# Side-chain changes at the interface of a nanobody and a plasmid stabilization system protein

## The starting complex

The starting design is a 116-residue nanobody (VHH) that sets its CDR1 and CDR3 loops against a bacterial plasmid stabilization system protein. All structures and binding outcomes described here are predicted, and none is measured.

Target sequence: MYELVWTAGFTRAANKFVDQHRELRTKLAATLRDLENDPFQPHLRYHHLTGKLKVIQAVSITHSYRITLTVMITDKEIILLDIGGHGDVYR

Starting nanobody: QLQLVESGGGLVQAGGSMRLSCAASGSIRSYYMGWHRQAPGKQRELVAAIYGDSTKYDDSVKGRFTISRDNTKNTVYLQMNSLKVEDTAVYYCARSFFFDGDPDYWGQGTQVTVSS

Co-folded model of the target and the binder:
Amino acid sequence: MYELVWTAGFTRAANKFVDQHRELRTKLAATLRDLENDPFQPHLRYHHLTGKLKVIQAVSITHSYRITLTVMITDKEIILLDIGGHGDVYR
Amino acid sequence: QLQLVESGGGLVQAGGSMRLSCAASGSIRSYYMGWHRQAPGKQRELVAAIYGDSTKYDDSVKGRFTISRDNTKNTVYLQMNSLKVEDTAVYYCARSFFFDGDPDYWGQGTQVTVSS
């Protein structure tokens, strides 16, 4: 079971996201619970970002929204980085 | 799966005190932890919540109940003082990602009965 580490940036992004998308609060919570259990589950669509961001991974909340993160397999930790729409979390 | 196990409930006379414990099988450090209660015929209601150093209480228990946590033992406590008959309920420990969000894990509950 992985421990989620909330960065200050992720905390702000998650609060903004649920304020802007109140209907998706349950899906975000379910996604976070799925990450704790196993970040590599097929429905999460875990993958490395490309280009200059390839050291960062992403999982899907919905078709339209993703979480960026780093999985620390040895420490059993997931560093939560950001939430955004497809393309927006690429900066 | 995370497991939450409540203990410390029982029978107590009005005006008495009781301490509930909730042992978690995993880390609670990054989550909202809360105590809820359900009296017979009523809906389950939030009694107290803790996140980091911040605490919140239902008005009916403010000044009488204290929520606390021990992150090294993954345990949440509810100290209940000046108990009243209307505090009689099943008390549930719960975990949430958001303060006012639905909990994603619940304990089995512990009965608290306050007699006059």
């Amino acid at each position: 079971m992985y421990e989620l580490v909330w960065t200050a940036g992720f905390t702000r992004a998650a609060n903004k996201f649920v304020d802007q998308h109140r209907e998706l609060r349950t899906k975000l919570a379910a996604t976070l619970r799925d990450l704790e259990n196993d970040p590599f589950q097929p429905h999460l669509r875990y993958h490395h970002l490309t280009g200059k961001l390839k050291v960062i991974q992403a999982v899907s909340i919905t078709h339209s929204y993703r979480i960026t993160l780093t999985v620390m397999i040895t420490d059993k930790e997931i560093i939560l980085l950001d939430i955004g729409g497809h393309g927006d979390v690429y900066r | 799966q995370l497991q939450l196990v409540e203990s410390g409930g029982g029978l107590v006379q009005a005006g008495g005190s009781m301490r509930l414990s909730c042992a978690a099988s995993g880390s609670i450090r990054s989550y909202y932890m809360g105590w809820h209660r359900q009296a017979p015929g009523k809906q389950r209601e939030l009694v107290a919540a803790i996140y980091g150093d911040s605490t919140k209480y239902d008005d009916s228990v403010k000044g009488r109940f204290t929520i606390s946590r021990d992150n090294t033992k993954n345990t949440v406590y509810l100290q209940m003082n000046s108990l009243k008959v209307e505090d009689t309920a099943v008390y549930y420990c719960a975990r949430s990602f958001f303060f006012d969000g639905d909990p994603d894990y619940w304990g089995q509950g512990t009965q608290v009965t306050v007699s006059s």

Residues are numbered sequentially along each chain, not by an antibody scheme. In CDR1, Arg29 forms a salt bridge with target Glu3, Ser30 rests against target Trp6, and Tyr31 hydrogen-bonds to target Glu36.

CDR3 lies across a helical surface. Its Phe97 contacts target Ala29, Leu32 and Arg33, while Phe98 covers target Val18, Arg25, Leu28 and Ala29. Arg95 and Asp100 form salt bridges with target Glu36 and Arg25, respectively. Further along the loop, Asp104 lies near the similarly charged target Glu36, and Tyr105 leans on target Arg33.

Each mutant carries one change to the current lead, the best design up to that point, which is initially the starting design.

## Loop contacts with the helical face and N-terminal strand

The Phe97→Glu mutant, in CDR3, is predicted to bind more weakly than the starting design. It exchanges the ring lying against target Ala29, Leu32 and Arg33 for a carboxylate. The mutant has no reliable pose, but burying a charge beside alanine and leucine is a plausible cost.

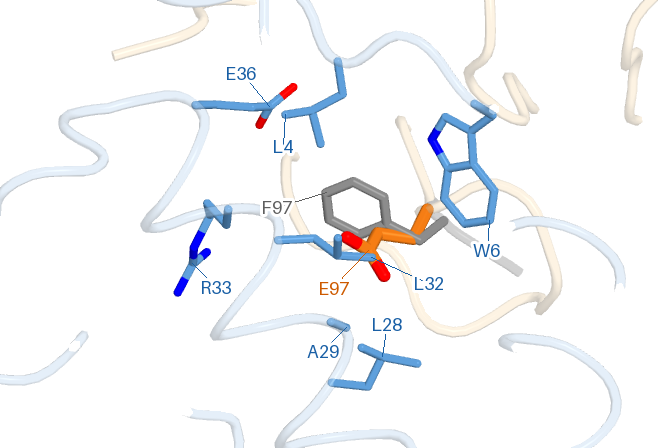
Phe97→Glu laid onto the earlier design's pose, with the old side chain in gray, the new one in orange, and target residues including Ala29, Leu32 and Arg33 in blue. These views use one predicted model apiece and draw its polar contacts as dashes; a bond that most other predictions lack is treated as absent in the text.

Asp100→Gly is predicted to be neutral and is not kept. Glycine cannot make the aspartate's salt bridge to target Arg25, which suggests that this pair adds little in the starting design. The mutant's placement is uncertain, so compensation elsewhere cannot be excluded.

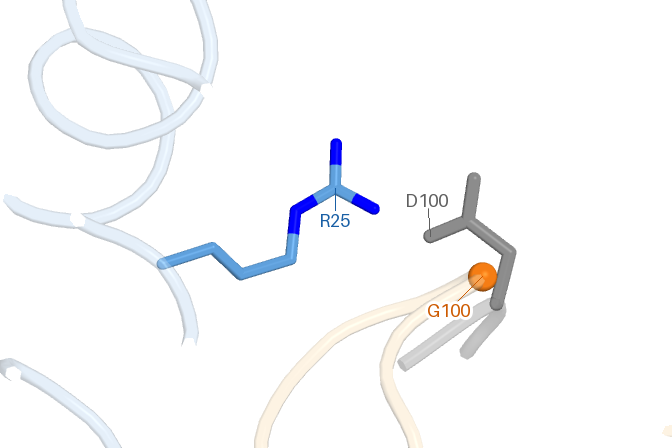
Asp100→Gly beside target Arg25.

With Phe97→His, predicted affinity is lower. Histidine retains a flat ring but is smaller and more polar than phenylalanine. Its contacts cannot be assigned with confidence, although the result, like that for glutamate, suggests that the surface around target Leu32 prefers a larger, less polar ring.

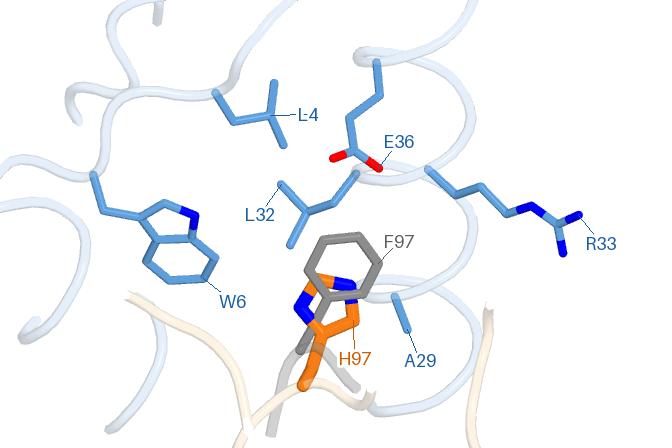
Phe97→His with target Leu4, Trp6, Ala29, Leu32, Arg33 and Glu36.

The CDR1 mutant Ser27→Ala ranks about level with the starting design, which remains the current lead. Serine only grazes target Glu3, so its hydroxyl probably contributes little at this stage. The alanine mutant yields no dependable pose for comparison.

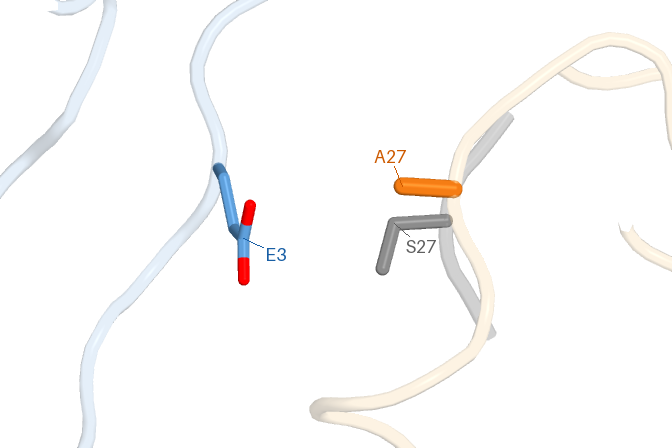
Ser27→Ala beside target Glu3.

## CDR3 along the target helices

The Asp104→Ser mutant is predicted to bind much more tightly and becomes the current lead. The aspartate places a negative charge close to target Glu36, whereas the neutral serine only brushes target Ala29 and Arg33. The benefit therefore probably comes from removing an unfavorable charge more than from any contact made by serine.

The surrounding interface also adjusts. Binder Tyr31 gains contact with target Trp6, binder Phe97 with target Glu36, and binder Phe98 with target Leu32. The salt bridge from Arg29 to target Glu3 and the hydrogen bond from Tyr31 to target Glu36 disappear, so a design can rank higher even while giving up polar contacts.

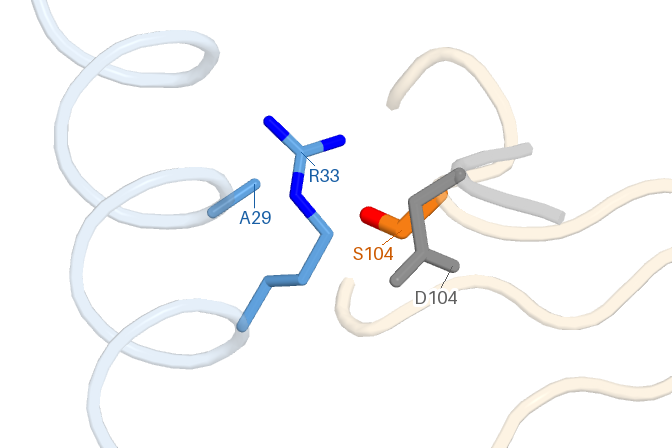
Asp104→Ser with target Ala29 and Arg33.

Phe98→Trp ranks far lower than the current lead. Phenylalanine here lies against target Val18, Arg25, Leu28, Ala29 and Leu32, a largely nonpolar patch. The bulkier indole may not fit this space, though no trustworthy pose is available to show a clash.

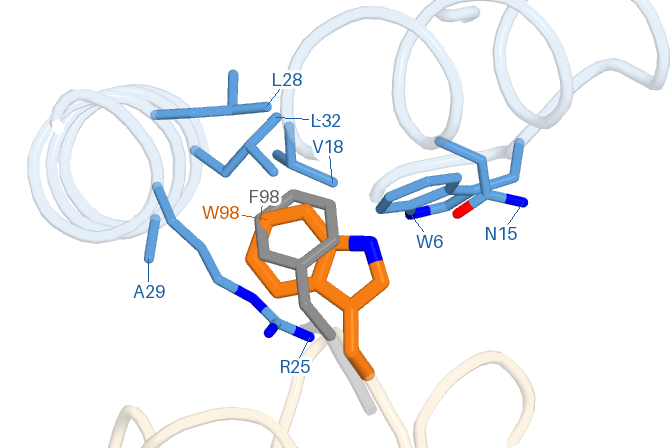
Phe98→Trp with target residues including Val18, Arg25, Leu28 and Leu32.

Phe98→Val is predicted to be beneficial and joins Ser104 in the current lead. Valine gives up the phenylalanine's helical contacts and rests on target Trp6. Binder Phe97 and Phe99 also gain contact with that tryptophan, and Tyr31 forms a hydrogen bond to it. In exchange, Phe97 loses contact with target Glu36, and Asp100 loses a backbone hydrogen bond to target Arg25.

The nonpolar patch remains covered, because in this design binder Phe99 contacts the residues that Phe98 leaves. A smaller side chain at position 98 may let the loop settle around Trp6 while its neighbor fills the patch.

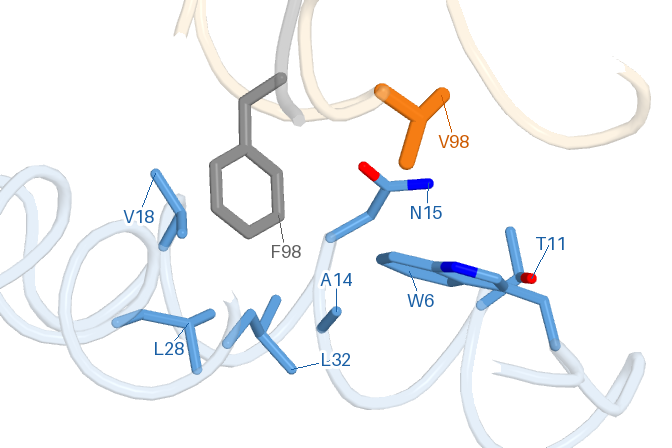
Phe98→Val with target residues including Trp6, Val18, Leu28 and Leu32.

## The flanks near target Glu36 and Thr11

Predicted affinity is much lower for Tyr105→Glu. Tyrosine lies against target Arg33 and hydrogen-bonds to target Glu36. Glutamate forms a salt bridge with the arginine but also brings its charge close to Glu36. Repulsion, together with loss of the tyrosine's contacts, appears to outweigh the new ion pair.

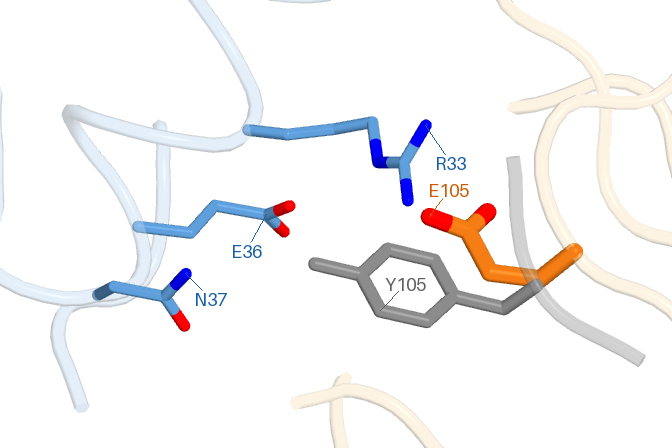
Tyr105→Glu with target Arg33, Glu36 and Asn37.

In CDR2, Tyr51→Phe ranks lower. Tyrosine makes only a glancing contact with target Thr11, and phenylalanine has no consistent contact with the target. These sparse contacts do not explain the loss.

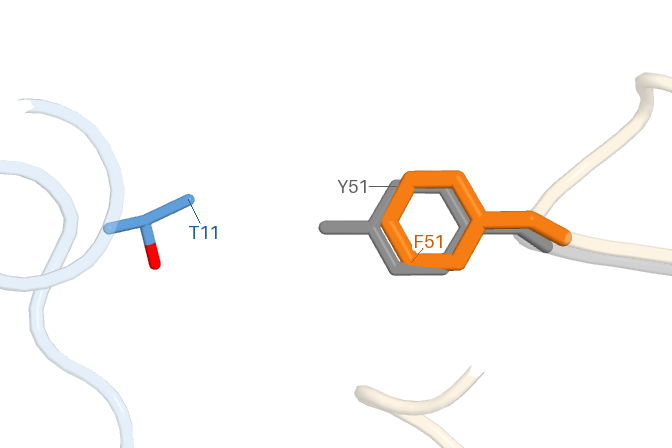
Tyr51→Phe beside target Thr11.

## The middle of CDR3

Phe99→Tyr is predicted to be strongly deleterious. In the current lead, Phe99 nestles among target Trp6, Ala14, Val18, Arg25, Leu28, Ala29 and Leu32. The mutant cannot be placed reliably, but an added hydroxyl would need both room and a hydrogen-bond partner, which this mostly nonpolar pocket may not offer.

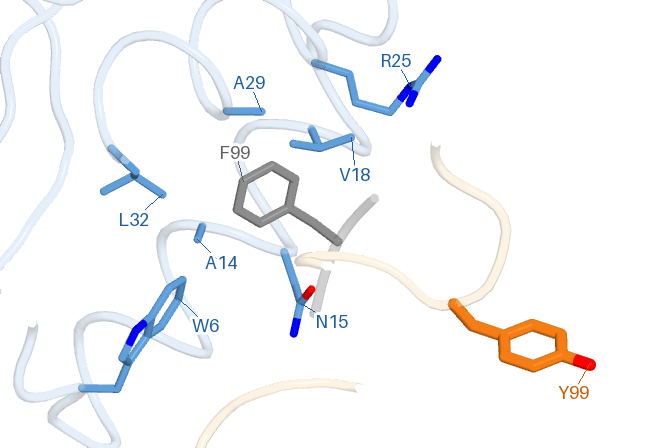
Phe99→Tyr laid onto the earlier design's pose, with target residues including Trp6, Ala14, Val18 and Leu32.

The Phe99→Leu mutant is predicted to bind much more weakly. It too lacks a well-defined pose. Leucine is hydrophobic, but it is smaller and branched and may fail to span the pocket. Together, the two changes suggest that the site selects for the size and shape of a plain phenyl ring.

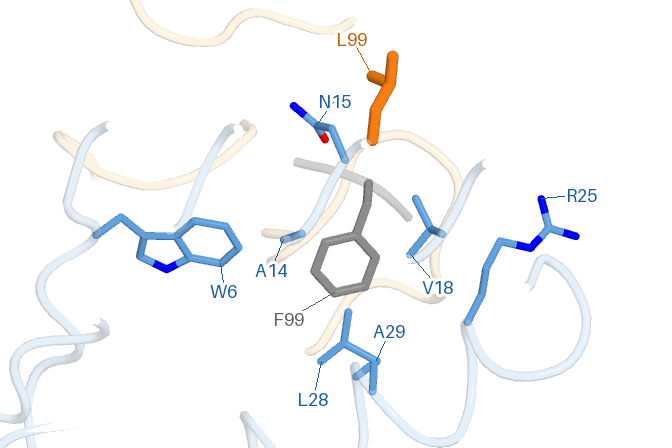
Phe99→Leu with target residues including Trp6, Ala14, Val18 and Leu28.

Asp100→Tyr ranks far lower. Tyrosine spreads over target Arg25, Thr26 and Ala29 and hydrogen-bonds to Thr26, but the aspartate's salt bridge to Arg25 is gone. Binder Asp102 also loses its bridge to that arginine, while Val98 parts from target Trp6 and Phe99 from target Ala14. Since glycine is tolerated here, albeit in the starting design, this wider disturbance is a likelier cause than loss of the Asp100 charge alone.

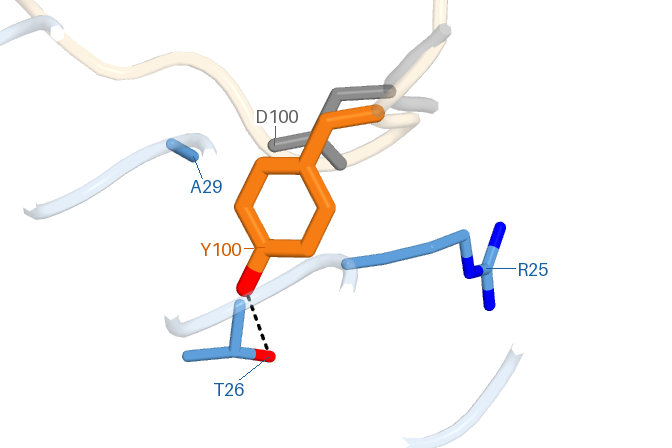
Asp100→Tyr with target Arg25, Thr26 and Ala29.

For Val98→Tyr, predicted affinity is much lower. Tyrosine keeps the contact with target Trp6 and adds a hydrogen bond to target Asn15. However, binder Phe99 loses contact with target Trp6 and Ala14, and binder Asp100 shifts its packing from target Arg25 to Ala29. A large ring at position 98 seems to crowd Phe99, consistent with valine outranking phenylalanine and phenylalanine outranking tryptophan.

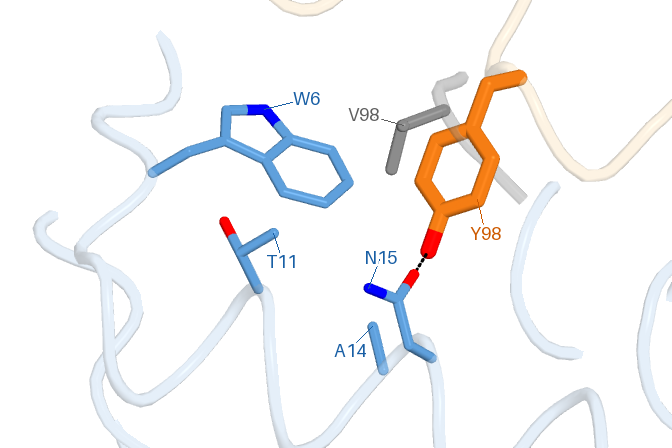
Val98→Tyr with target Trp6, Thr11, Ala14 and Asn15.

## Around target Trp6, Arg33 and Glu36

The Tyr105→Phe mutant is predicted to bind far more weakly. The ring still rests on target Arg33, but the hydrogen bond to target Glu36 is lost. Because the two side chains differ only by a hydroxyl, that bond is the likely reason tyrosine is favored, and the glutamate mutant lacks it as well.

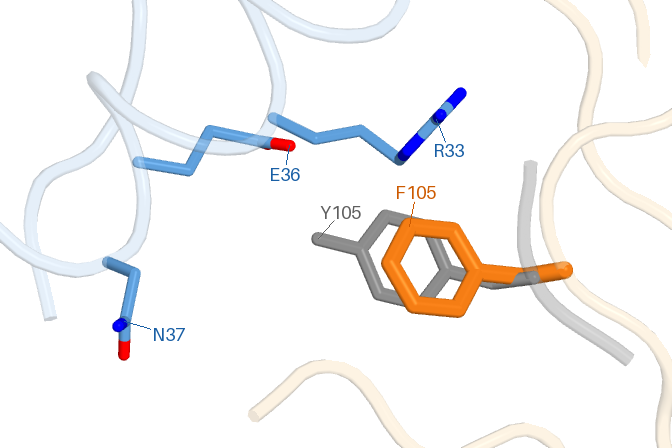
Tyr105→Phe with target Arg33, Glu36 and Asn37.

Phe97→Asp is predicted to be strongly deleterious. In the current lead, the ring contacts target Trp6 as well as Ala29, Leu32 and Arg33. The mutant's pose is unresolved, but a short, charged side chain is unlikely to replace that packing, in keeping with the glutamate and histidine results.

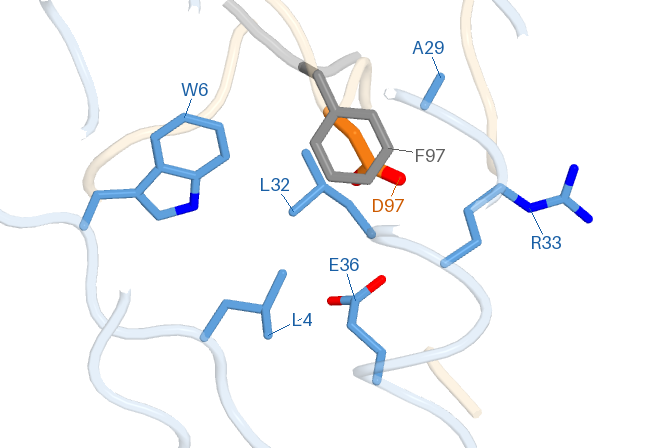
Phe97→Asp laid onto the earlier design's pose, with target residues including Trp6, Ala29, Leu32 and Arg33.

Ser104→Gly ranks lower. Serine sits against target Arg33 in the current lead, whereas glycine scarcely reaches it. Binder Val98 also loses contact with target Trp6, and Tyr105 loses its hydrogen bond to target Glu36. A small side chain may help hold the loop in a position that the more flexible glycine does not maintain.

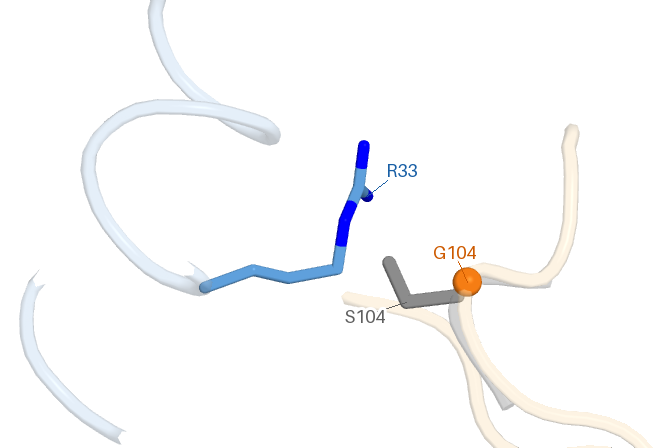
Ser104→Gly beside target Arg33.

The CDR1 change Ser30→Met lowers predicted affinity. Both side chains contact target Trp6, but with methionine, binder Val98 no longer does, and binder Phe97 loses contact with target Arg33. The longer side chain may compete with CDR3 for space around the tryptophan.

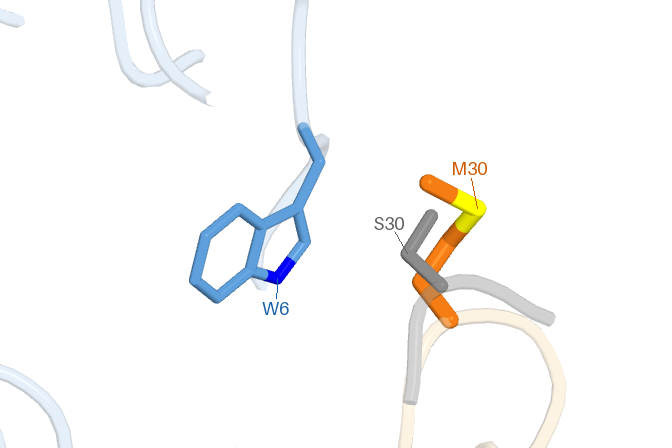
Ser30→Met beside target Trp6.

The Ser104→Asp mutant, which restores the starting residue, is predicted to bind much more weakly. Aspartate still lies against target Arg33, but Tyr105 loses its hydrogen bond to target Glu36. Binder Tyr31 bonds to Glu36 instead, giving up both its packing and its hydrogen bond with target Trp6. Serine thus outranks aspartate with either phenylalanine or valine at position 98, and the penalty may partly reflect how the carboxylate rearranges nearby contacts.

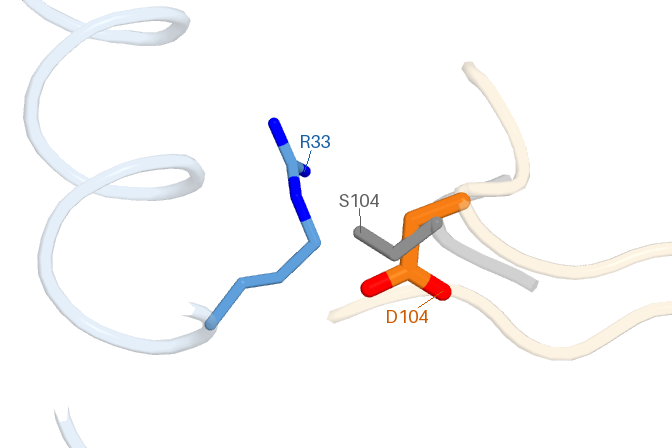
Ser104→Asp beside target Arg33.

The Phe97→Tyr mutant is predicted to bind more tightly and becomes the current lead. The ring stays against target Trp6, Ala29 and Leu32, and the residue now hydrogen-bonds to target Glu36 and the backbone of target Arg33. Binder Ser104 gains a backbone hydrogen bond to Arg33, and binder Tyr105 gains packing against Glu36. Unlike glutamate, histidine or aspartate, tyrosine preserves the whole phenyl ring. Its hydroxyl also finds polar partners here, which may explain why the same change fares so differently at position 99.

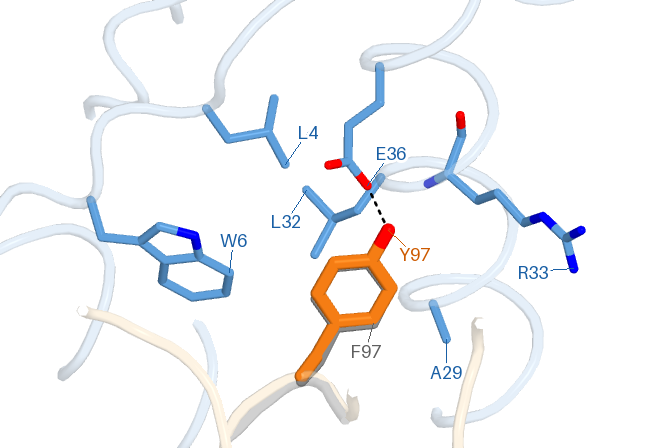
Phe97→Tyr with target Leu4, Trp6, Ala29, Leu32, Arg33 and Glu36.

## The interface as a whole

The best design overall combines Phe97→Tyr, Phe98→Val and Asp104→Ser, all in CDR3. It ranks far higher than the starting design, and its interface is modelled with confidence.

Final nanobody: QLQLVESGGGLVQAGGSMRLSCAASGSIRSYYMGWHRQAPGKQRELVAAIYGDSTKYDDSVKGRFTISRDNTKNTVYLQMNSLKVEDTAVYYCARSYVFDGDPSYWGQGTQVTVSS

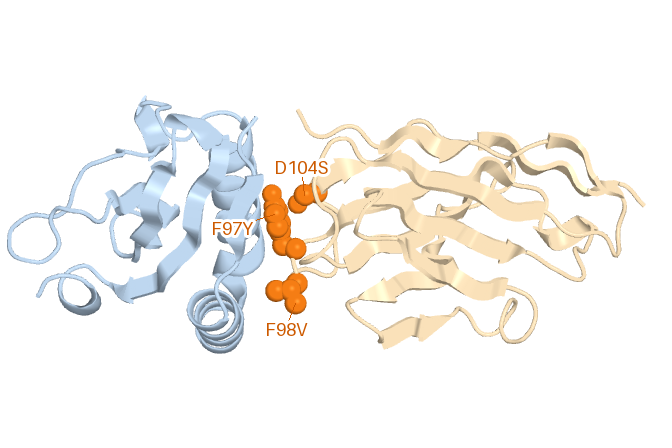
The final complex, with the target in pale blue, the binder in pale orange, and side chains that differ from the start as orange spheres.

The predictions favor an interface carried by aromatic residues in CDR3, each with a distinct role. Binder position 99 calls for phenylalanine in the mostly nonpolar pocket that includes target Ala14, Val18, Leu28 and Leu32. Positions 97 and 105 do best with tyrosine, whose ring packs against the target while its hydroxyl reaches target Glu36, also the salt-bridge partner of binder Arg95.

Around these rings, compact side chains are preferred. Valine at 98 and serine at 30 share target Trp6 with binder Tyr31, and an uncharged serine at 104 suits the space beside target Arg33. Binder Asp100 and Asp102 pair with target Arg25, although the Asp100 bridge appears dispensable in the starting design. Tyrosine is preferred to phenylalanine at 51 for reasons that remain unclear.

The predictions disfavor acidic residues at binder positions 97, 104 and 105, histidine at 97, glycine at 104, and added bulk at 30, 98 and 100. They also argue against replacing Phe99 or removing the Tyr105 hydroxyl, and against gaining a hydrogen bond or salt bridge at the expense of the aromatic packing around it.